Design review: a nanobody against a RelE/StbE-family toxin

The target is an addiction module toxin of the RelE/StbE family from Pseudomonadota, and the site in question poses a mixed chemical problem. Its helices present acids (Asp14, Asp30, Asp32, Glu33, Asp37) beside small or polar residues (Thr36, Gln38, Ser40, Ala41, Asn44) and greasy ones (Leu10, Leu13, Leu34, Met48). Phe45, Gln63 and Gly64 add loop surface at the edge. A binder has to answer charge, hydrogen-bonding groups and hydrophobic surface within one small footprint. No measured affinities support what follows: the structures and the binding outcomes alike are computed predictions.

Target sequence: MIVVWLQDALDDLDRNIDYIAERNPSAAVDQDELITDQVSAHANFPEMGRTGRMKTTRELVIQGTAFIAVYRVKKRYKIVEVIRLLHGNQQWP

The binder is a nanobody of 121 residues, numbered here sequentially along the chain.

Starting binder sequence: QVQLVESGGGLVQAGGSLRLSCAASGRTDDIVAMGWFRQAPGKEREFVAVVLRKVDFTDYAHSVKGRFTISRDNAKNTVYLQMNSLKPEDTAVYYCAVGLLIRRRQHELYWGQGTQVTVSS

In silico complex, binder last:
């Protein structure tokens, strides 16, 4: 499966990584890699995620970070669509 | 390229144990996850277990949770599947799989040849 990041999810990623980078640039690089590596691995090992808070979504806890990826699987198109990237304290929707 | 060499399959009685191994060579620095799938005759290939390379995390299919344990040796680029309390329904060809990062936000799944596991009642 191919991973597609929706604009809202890219904005979430950029905002959270920029916040970390202001305080610790090397930690920001490490967190970005953990997020993007695990989202990509999940596209091929789909049991890693859980049913999400909203109908038709799933959630992937990003190990080694405080973040959760909200995604959906579009099996017909063979894509995993990342909708949002949330901090663990963040309310969503 | 990455090459995968699987071993440890065979015939075992129900309730028995087997340990599968899969050694990766080649583009091993790009590996982000290693895991196992299985395919029984007449069925689709199904997920069994996964382990992440950079963090201490594993996950399992519901049907094997509590009976199977996946582990890794990063220095040898090797993944193991310890299979305990085997049942006849565990009979399948078991495939090693690795997720390789081909670019920053994309990776591909590469497969081994498969190893037969047969559990007799």

In the modelled starting complex, CDR2 lies over target Gln38, Met48 and Gln63, with Lys54 paired to target Asp37. CDR3 runs along target Thr36 to Phe45, and CDR1 adds contacts with target Asp37 and Phe45. This is the first baseline, and each design below is compared with the baseline of its moment.

The first design combines Ala33→Ser, Leu52→Asn, Gln106→Asp and His107→Ile. In the baseline, Ala33 packs on target Phe45, Leu52 on target Gln38 and Met48, and Gln106 hydrogen-bonds to the backbone of target Val3. His107 hydrogen-bonds to target Asn44 and to the backbone of target Ser40 and Ala41. Following these four mutations, the complex with the target is predicted to be less stable, so the baseline stays. The model gives no trustworthy placement for the variant. One likely factor is that isoleucine's side chain cannot hydrogen-bond as histidine's does, though the four changes cannot be separated.

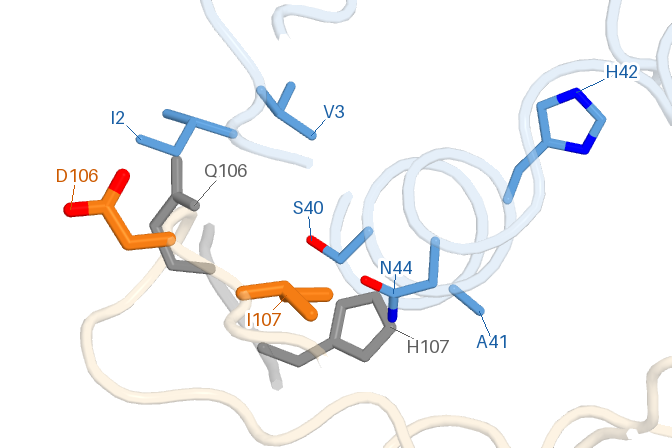
His107→Ile and Gln106→Asp near target Val3, Ser40, Ala41 and Asn44, with the old side chains gray, the new ones orange and the target's residues blue. Throughout, dashed lines are the polar contacts of just the one model drawn; the text goes by what most predictions agree on, which may be fewer bonds.

The next design changes only Lys54→His, in CDR2, where the lysine forms a salt bridge with target Asp37. For the Lys54→His variant, the predicted binding affinity declines, and lysine is kept. The new side chain has no reliable modelled position. Histidine is mostly uncharged near neutral pH, so it probably answers the acid less well.

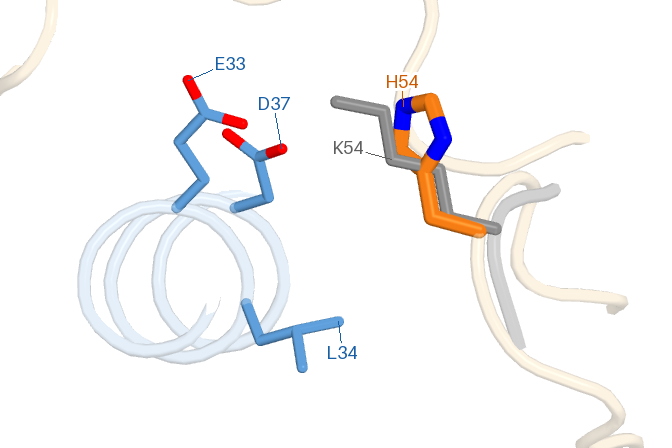
Lys54→His beside target Glu33, Leu34 and Asp37.

Gly35→Pro + Leu52→Gln comes next. Gly35, in CDR1, only grazes target Phe45, while Leu52 packs on target Gln38 and Met48. In terms of predicted binding, Gly35→Pro + Leu52→Gln is a step backward from the baseline, which is retained. With no dependable pose, the contacts cannot explain why. A polar amide may suit the greasy surface of Met48 less well than leucine does, but the pair leaves the cause open.

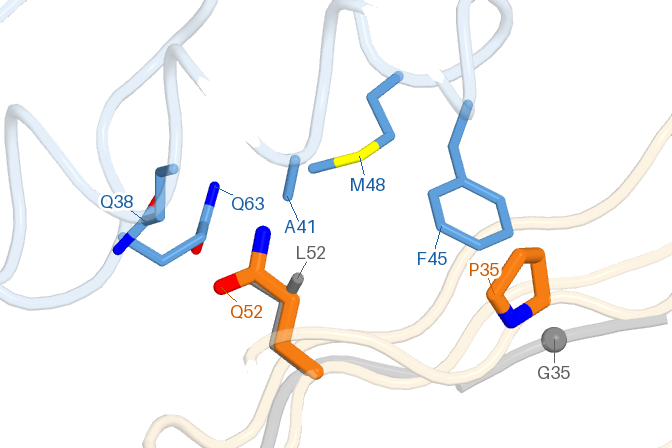
Leu52→Gln and Gly35→Pro laid onto the earlier design's pose, near target Gln38, Phe45 and Met48.

Val32→Ile + Arg104→Lys pairs a CDR1 mutation with one in CDR3. Val32 packs on target Asp37, and Arg104 has no steady contact. The pair was evaluated computationally for its effect on binding to the target, and the predicted call is neutral; neither mutation is carried forward. Ile32 keeps Asp37 and adds target Ser40 and Ala41, while Lys104 just reaches target Asp32. Elsewhere, Arg105 gains packing on target Trp5 and Val50 loses target Met48. Both mutations preserve the character of the side chain, which may be why little changes.

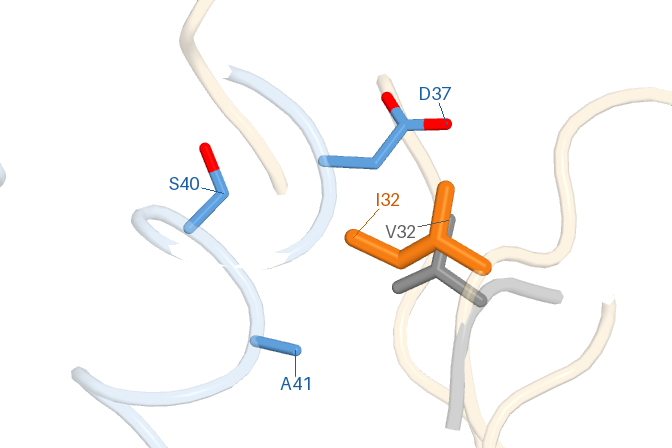
Val32→Ile against target Asp37, Ser40 and Ala41.

Phe57→Pro is a single mutation in CDR2, at a phenylalanine that packs on target Met48 and Gln63. Phe57→Pro is expected to weaken binding, so Phe57 stays. The model does not settle on a credible pose. Proline is smaller and more rigid, and probably covers this surface less well.

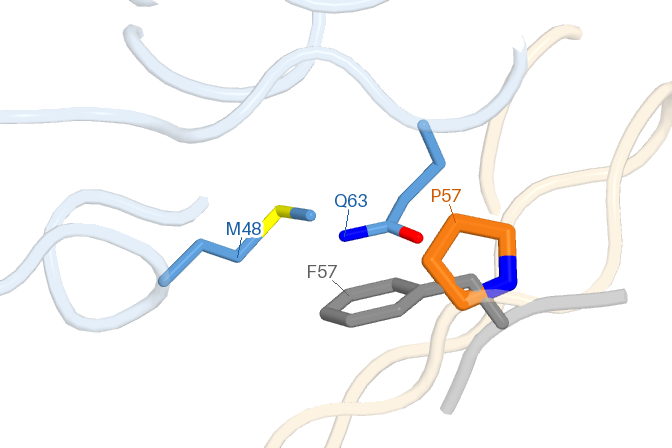
Phe57→Pro beside target Met48 and Gln63.

Leu52→Phe, Asp59→Ser, Ala97→Gly and Arg105→Tyr are then made together. Leu52 packs on target Gln38 and Met48, Asp59 brushes target Glu47 and Met48, and Ala97 lightly touches target Phe45. Arg105 packs on target Thr36, and its backbone hydrogen-bonds to target Ser40. Following these mutations, the complex with the target is predicted to be less stable, and none is kept. No pose can be relied on here. Losing arginine's positive charge near the acidic helices may contribute, but no single mutation can be blamed.

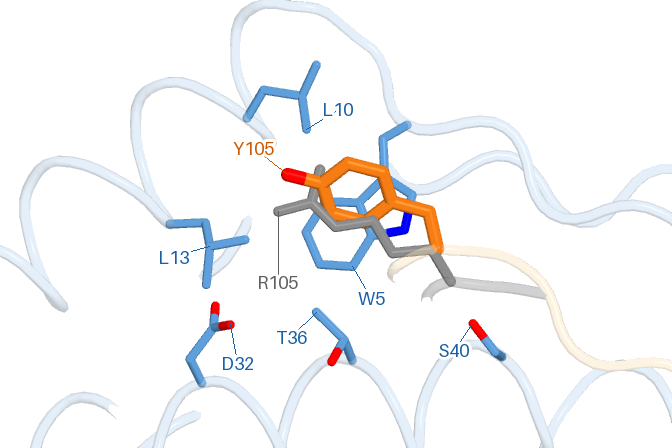
Arg105→Tyr among target Leu13, Asp32, Thr36 and Ser40.

Ala97→Ile + Arg104→Asn changes two CDR3 positions. Ala97 makes slight contact with target Phe45, and Arg104 has no lasting contact. For the paired variant, the predicted binding affinity declines, and the baseline is unchanged. The modelled interface is too uncertain to read. Isoleucine's extra bulk beside Phe45 may be hard to accommodate, although the arginine change could matter as well.

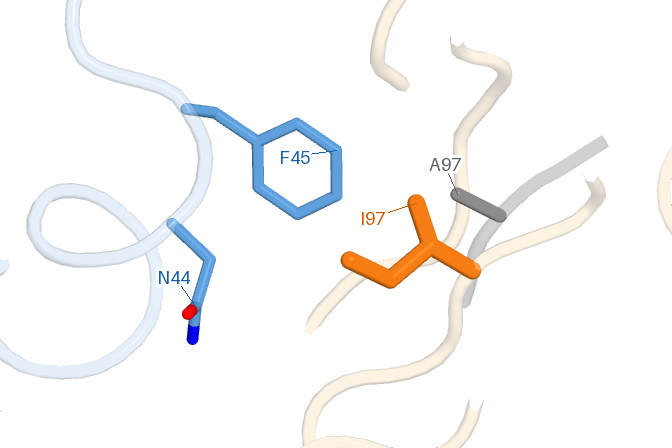
Ala97→Ile near target Asn44 and Phe45.

Gly99→Asp is a single mutation in CDR3. Glycine, with no side chain to offer, only skims target Phe45. In terms of predicted binding, Gly99→Asp is a large improvement over the running best, and it becomes the new baseline. Asp99 hydrogen-bonds to target Ser40 and Asn44 and to the backbone of target Ala41, and it packs on Ser40. Phe47 also gains target Pro46, while Lys54 loses its salt bridge with Asp37 and Gln106 its bond to the Val3 backbone. The likely reason is that a short, polar side chain now meets hydrogen-bonding groups that glycine left unanswered.

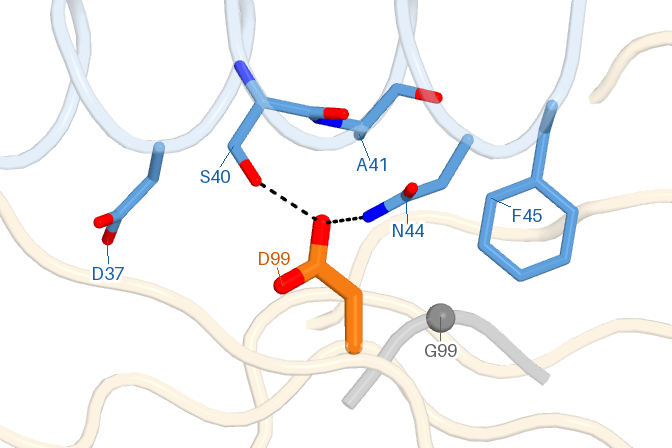
Gly99→Asp facing target Ser40, Ala41 and Asn44.

On this baseline, Leu52→Phe + Asp59→Glu alters CDR2. Leu52 packs on target Gln38 and Met48, and Asp59 touches target Glu47 and Met48 weakly. The pair was evaluated computationally for its effect on binding, and the predicted call is unfavorable; the Asp99 baseline stands. Phe52 trades Met48 for target Ala41, and Glu59 packs on Met48. Phe37 gains target Pro46, but Asp99 no longer packs on target Ser40, nor Arg105 on target Leu13. The larger side chains may disturb a fit that already works.

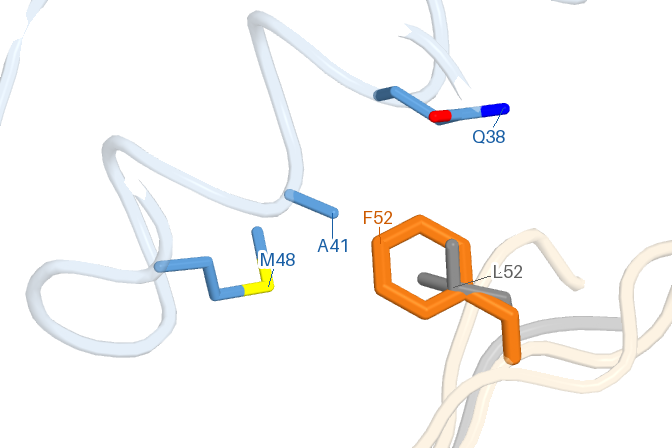
Leu52→Phe near target Gln38, Ala41 and Met48.

Phe57→Leu, Asp99→Asn, Arg104→Lys and Leu109→Phe form the next design. Phe57 packs on target Met48 and Gln63, and Leu109 on target Asn44 and Phe45. Asp99 holds its bonds to target Ser40, Asn44 and Ala41, and Arg104 now forms a salt bridge with target Asp32. The combination is expected to leave binding as is, and the baseline does not move. Leu57 keeps only Gln63, Asn99 keeps Ser40 and the Ala41 backbone but not Asn44, Lys104 merely grazes Asp32, and Phe109 keeps both its partners. Asp59 gains target Glu47 and Leu101 gains target Glu33. Each replacement stays close in size or polarity to the original, which may explain the even result.

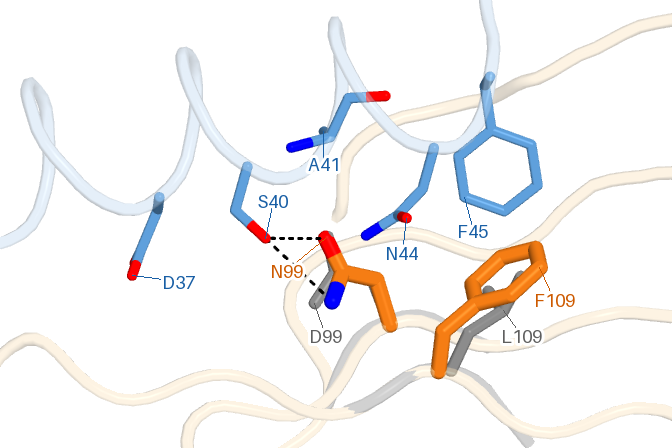
Asp99→Asn and Leu109→Phe near target Ser40, Ala41, Asn44 and Phe45.

Lys54→Arg + Asp99→Arg places two arginines in the interface. Lys54 now pairs with target Glu33, and Asp99 bonds with target Ser40, Asn44 and the Ala41 backbone. Following Lys54→Arg + Asp99→Arg, the complex with the target is predicted to be far less stable, and both are dropped. Arg54 pairs with target Asp30 and Glu33 and packs on Leu34. Arg99 still bonds with Ser40 and Asn44, and its own backbone bonds to Ser40, but the link to Ala41 is gone. Phe37 gains target Asn44, while Ala33, Ala97 and Leu109 all come off target Phe45. The long side chain at 99 may be pushing its neighbors away.

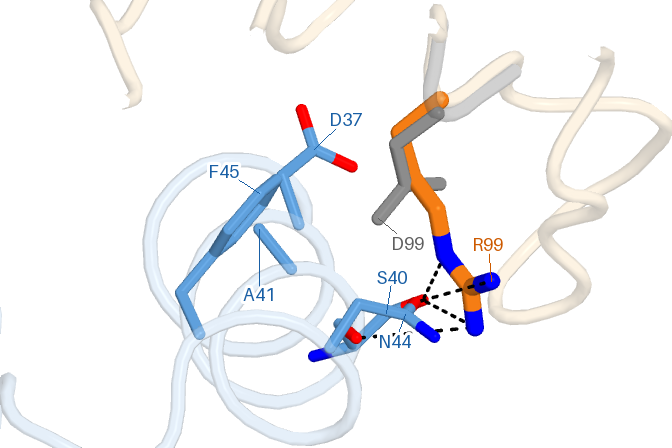
Asp99→Arg near target Ser40, Ala41, Asn44 and Phe45.

Met34→Val + Asp99→Tyr follows. Met34, in CDR1, scarcely meets target Phe45, and Asp99 has the bonds already described. For this variant, the predicted binding affinity declines sharply, and Asp99 remains in the baseline. Val34 has no steady contact. Tyr99 bonds with target Ser40 and Asn44, packs on both as well as on Ala41 and Phe45, and adds a bond from its backbone to Ser40. His107 gains a bond to Ser40, yet Ala97 and Leu109 lose Phe45, and the bond to the Ala41 backbone disappears. Tyrosine's size may cost more here than its new contacts return.

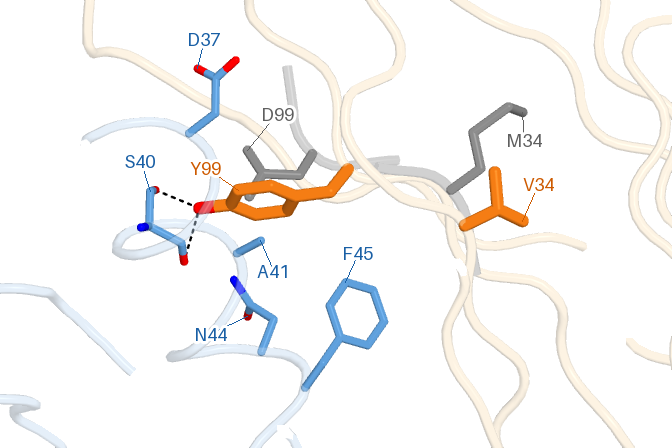
Asp99→Tyr and Met34→Val near target Ser40, Ala41, Asn44 and Phe45.

Leu101→Arg + His107→Tyr changes two more CDR3 positions. Leu101 only brushes target Glu33 and Asp37, while His107 hydrogen-bonds to Asp37 and packs on target Thr36, Asp37 and Ser40. In terms of predicted binding, the pair is an improvement over the running best, and both mutations enter the baseline. Arg101 forms salt bridges with Glu33 and Asp37. Tyr107 hydrogen-bonds to Thr36 and Asp37, including the Asp37 backbone, and keeps its packing. Asp99 loses its packing on Ser40. A positive charge facing two acids is a likely part of the gain, but the two mutations share the credit.

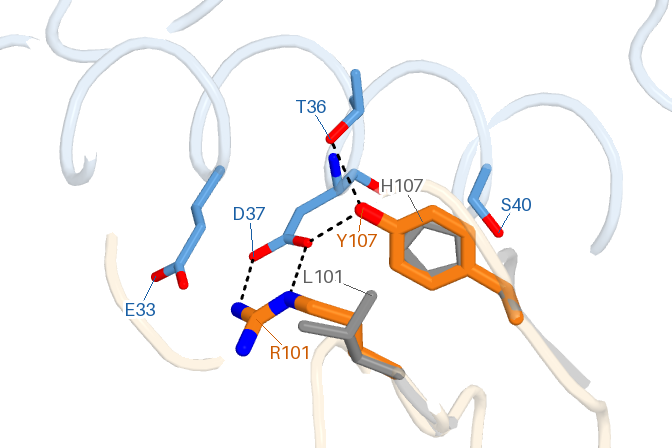
His107→Tyr and Leu101→Arg facing target Glu33, Thr36, Asp37 and Ser40.

Gly35→Pro + Gln106→Lys returns to position 35. Gly35 lightly touches target Phe45, and Gln106 has no steady contact. The pair was evaluated computationally for its effect on binding, and the predicted call is unfavorable, so neither is adopted. Both new residues lack steady contacts. Ala33 and Phe37 leave Phe45 and Phe47 leaves target Pro46, while Phe37 gains target Asn44 and Phe47 gains target Met48. These shifts do not show which mutation is responsible.

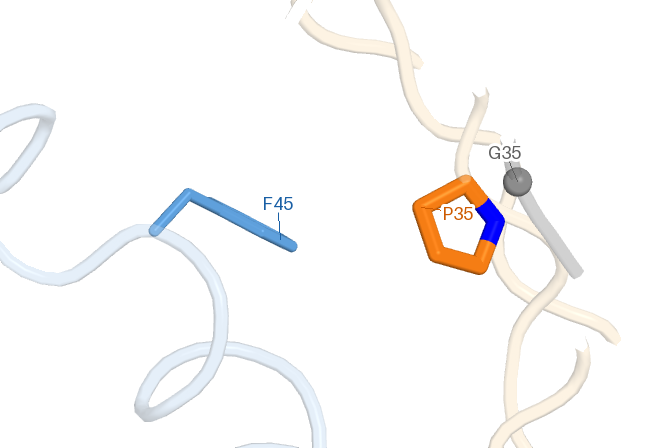
Gly35→Pro beside target Phe45.

Phe57→Tyr, Ala97→Lys, Asp99→Arg and Arg101→Ser are combined next. Phe57 packs on target Met48 and Gln63, and Ala97 on target Phe45. Asp99 bonds with target Ser40, Asn44 and Ala41, and Arg101 pairs with target Glu33 and Asp37. The set is expected to weaken binding greatly, and the baseline holds. The model offers no pose worth interpreting. Serine is too short and uncharged to replace arginine's salt bridges, which is one plausible loss among four changes.

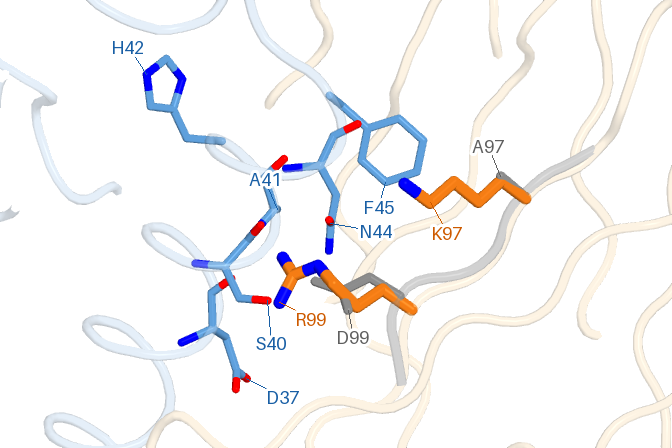
Asp99→Arg and Ala97→Lys laid onto the earlier design's pose, near target Ser40, Ala41, Asn44 and Phe45.

Val32→Ala, Gly35→Pro, Arg53→Tyr and Arg103→Glu are made together. Val32 packs on target Asp37 and Gly35 grazes target Phe45; Arg53 and Arg103 have no steady contact. Following these mutations, the complex with the target is predicted to be more stable, and all four join the baseline. Ala32 still packs on Asp37, Pro35 still only grazes Phe45, and Tyr53 and Glu103 touch nothing steadily. Lys54 gains packing on target Glu33, Asp99 regains Ser40 and Phe47 gains target Met48, while Ala33 and Phe37 lose Phe45 and Phe47 loses target Pro46. The contacts do not reveal which mutation helps, but proline at 35 is evidently tolerated in this company.

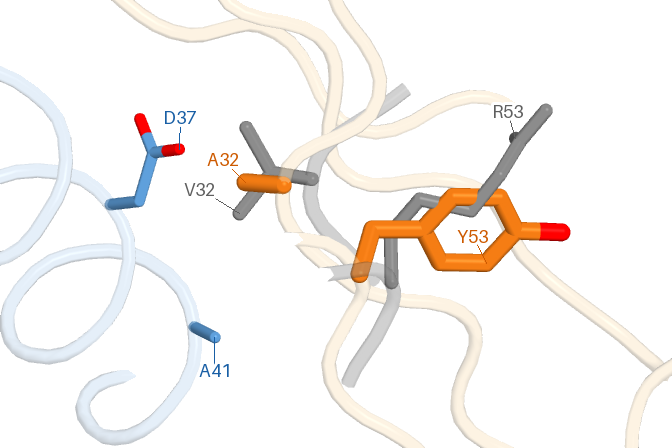
Val32→Ala and Arg53→Tyr near target Asp37 and Ala41.

Leu52→Met, Phe57→Gly, Asp59→Pro and Leu109→Asp follow. Leu52 packs on target Gln38, Phe57 on target Gln63 and Leu109 on target Asn44, while Asp59 just meets target Met48. For this variant, the predicted binding affinity declines, and the baseline is kept. Met52 holds Gln38 and adds target Ala41, and Pro59 packs on target Phe45. Gly57 and Asp109 barely reach their old partners, and Lys54 loses its packing on target Glu33. Lost side-chain bulk at 57 may contribute, though the set cannot be untangled.

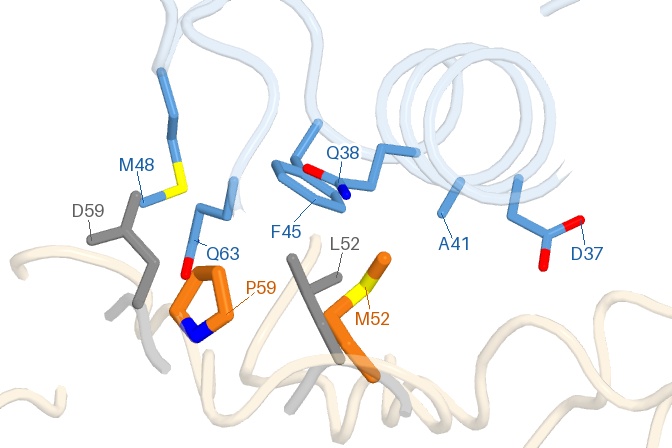
Leu52→Met and Asp59→Pro near target Gln38, Ala41, Phe45 and Met48.

Phe57→Pro is now tried alone on the current baseline, where Phe57 packs on target Gln63. In terms of predicted binding, it is a step backward from the running best, and phenylalanine stays. Pro57 still packs on Gln63, but Lys54 loses its packing on target Glu33. Proline's smaller, stiffer ring may support this part of CDR2 less well.

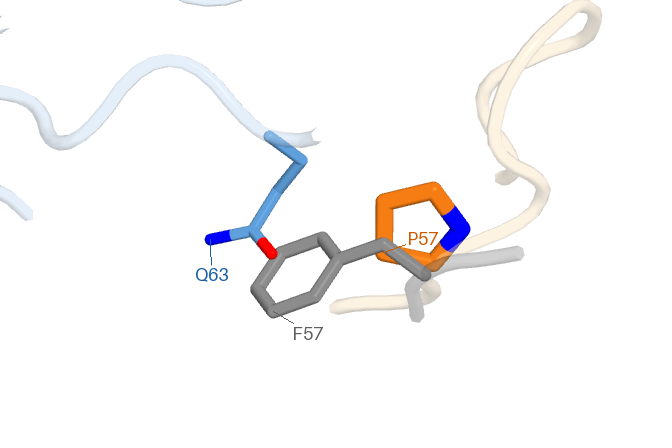
Phe57→Pro beside target Gln63.

Ala33→Ile, Leu52→Thr, Lys54→Leu and Tyr107→Gln are tested as a set. Ala33 lightly touches target Ala41, Leu52 packs on target Gln38, and Lys54 pairs with target Glu33 and packs on it and Leu34. Tyr107 bonds with target Thr36 and Asp37 and packs on both and on Ser40. The set was evaluated computationally for its effect on binding, and the predicted call is strongly unfavorable; the baseline is unchanged. No usable pose emerges. Leucine cannot form lysine's salt bridge, a likely part of the loss, but the other three changes may matter too.

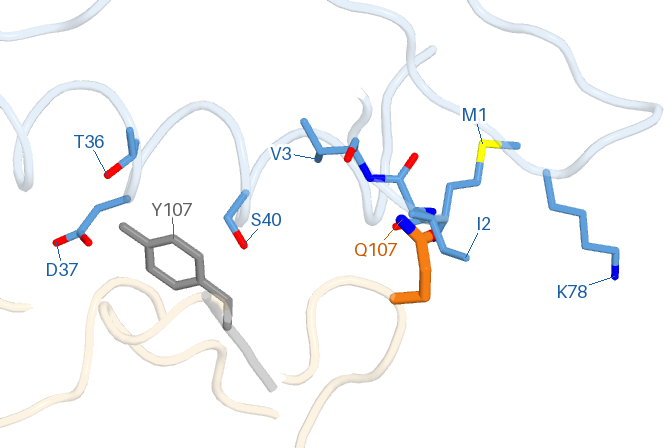
Tyr107→Gln laid onto the earlier design's pose, near target Thr36, Asp37 and Ser40.

The overall best is therefore the design carrying Val32→Ala, Gly35→Pro, Arg53→Tyr, Gly99→Asp, Leu101→Arg, Arg103→Glu and His107→Tyr. It is predicted to bind far better than the starting binder.

Best binder sequence: QVQLVESGGGLVQAGGSLRLSCAASGRTDDIAAMPWFRQAPGKEREFVAVVLYKVDFTDYAHSVKGRFTISRDNAKNTVYLQMNSLKPEDTAVYYCAVDLRIERRQYELYWGQGTQVTVSS

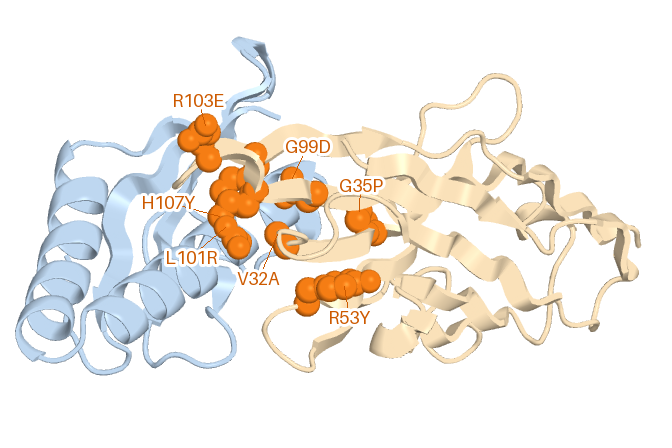
The whole complex, with the target pale blue, the binder pale orange and the side chains that differ from the start shown as orange spheres.

The predictions favor a binder that answers this site's acids with positive charge and its small polar patch with a compact polar group. Position 99 is the clearest case: aspartate alone brings a large predicted gain over glycine, and asparagine appears in a neutral combination. Arginine and tyrosine there appear only in combinations that fall far back, so long or bulky side chains are best avoided. Position 54 favors lysine, since histidine alone is predicted to be worse; arginine and leucine also sit in losing sets, but with other changes. Position 57 favors phenylalanine over proline, which loses on its own twice, while leucine is tolerated in a neutral set.

Arginine at 101 and tyrosine at 107 suit target Glu33, Thr36 and Asp37, though they arrive together and their shares are unknown. Arginines at 104 and 105 also face acids in the best model, and lysine at 104 appears only in neutral sets. Leucine at 52 is worth keeping, with less certainty: every replacement tried falls in a losing combination. The same caution applies to alanine at 33 and 97. Position 32 accepts small or medium hydrophobic residues. Proline at 35 appears in both losing and winning sets, so it settles nothing alone, and the benefit of changing 53 and 103 remains unexplained by contacts.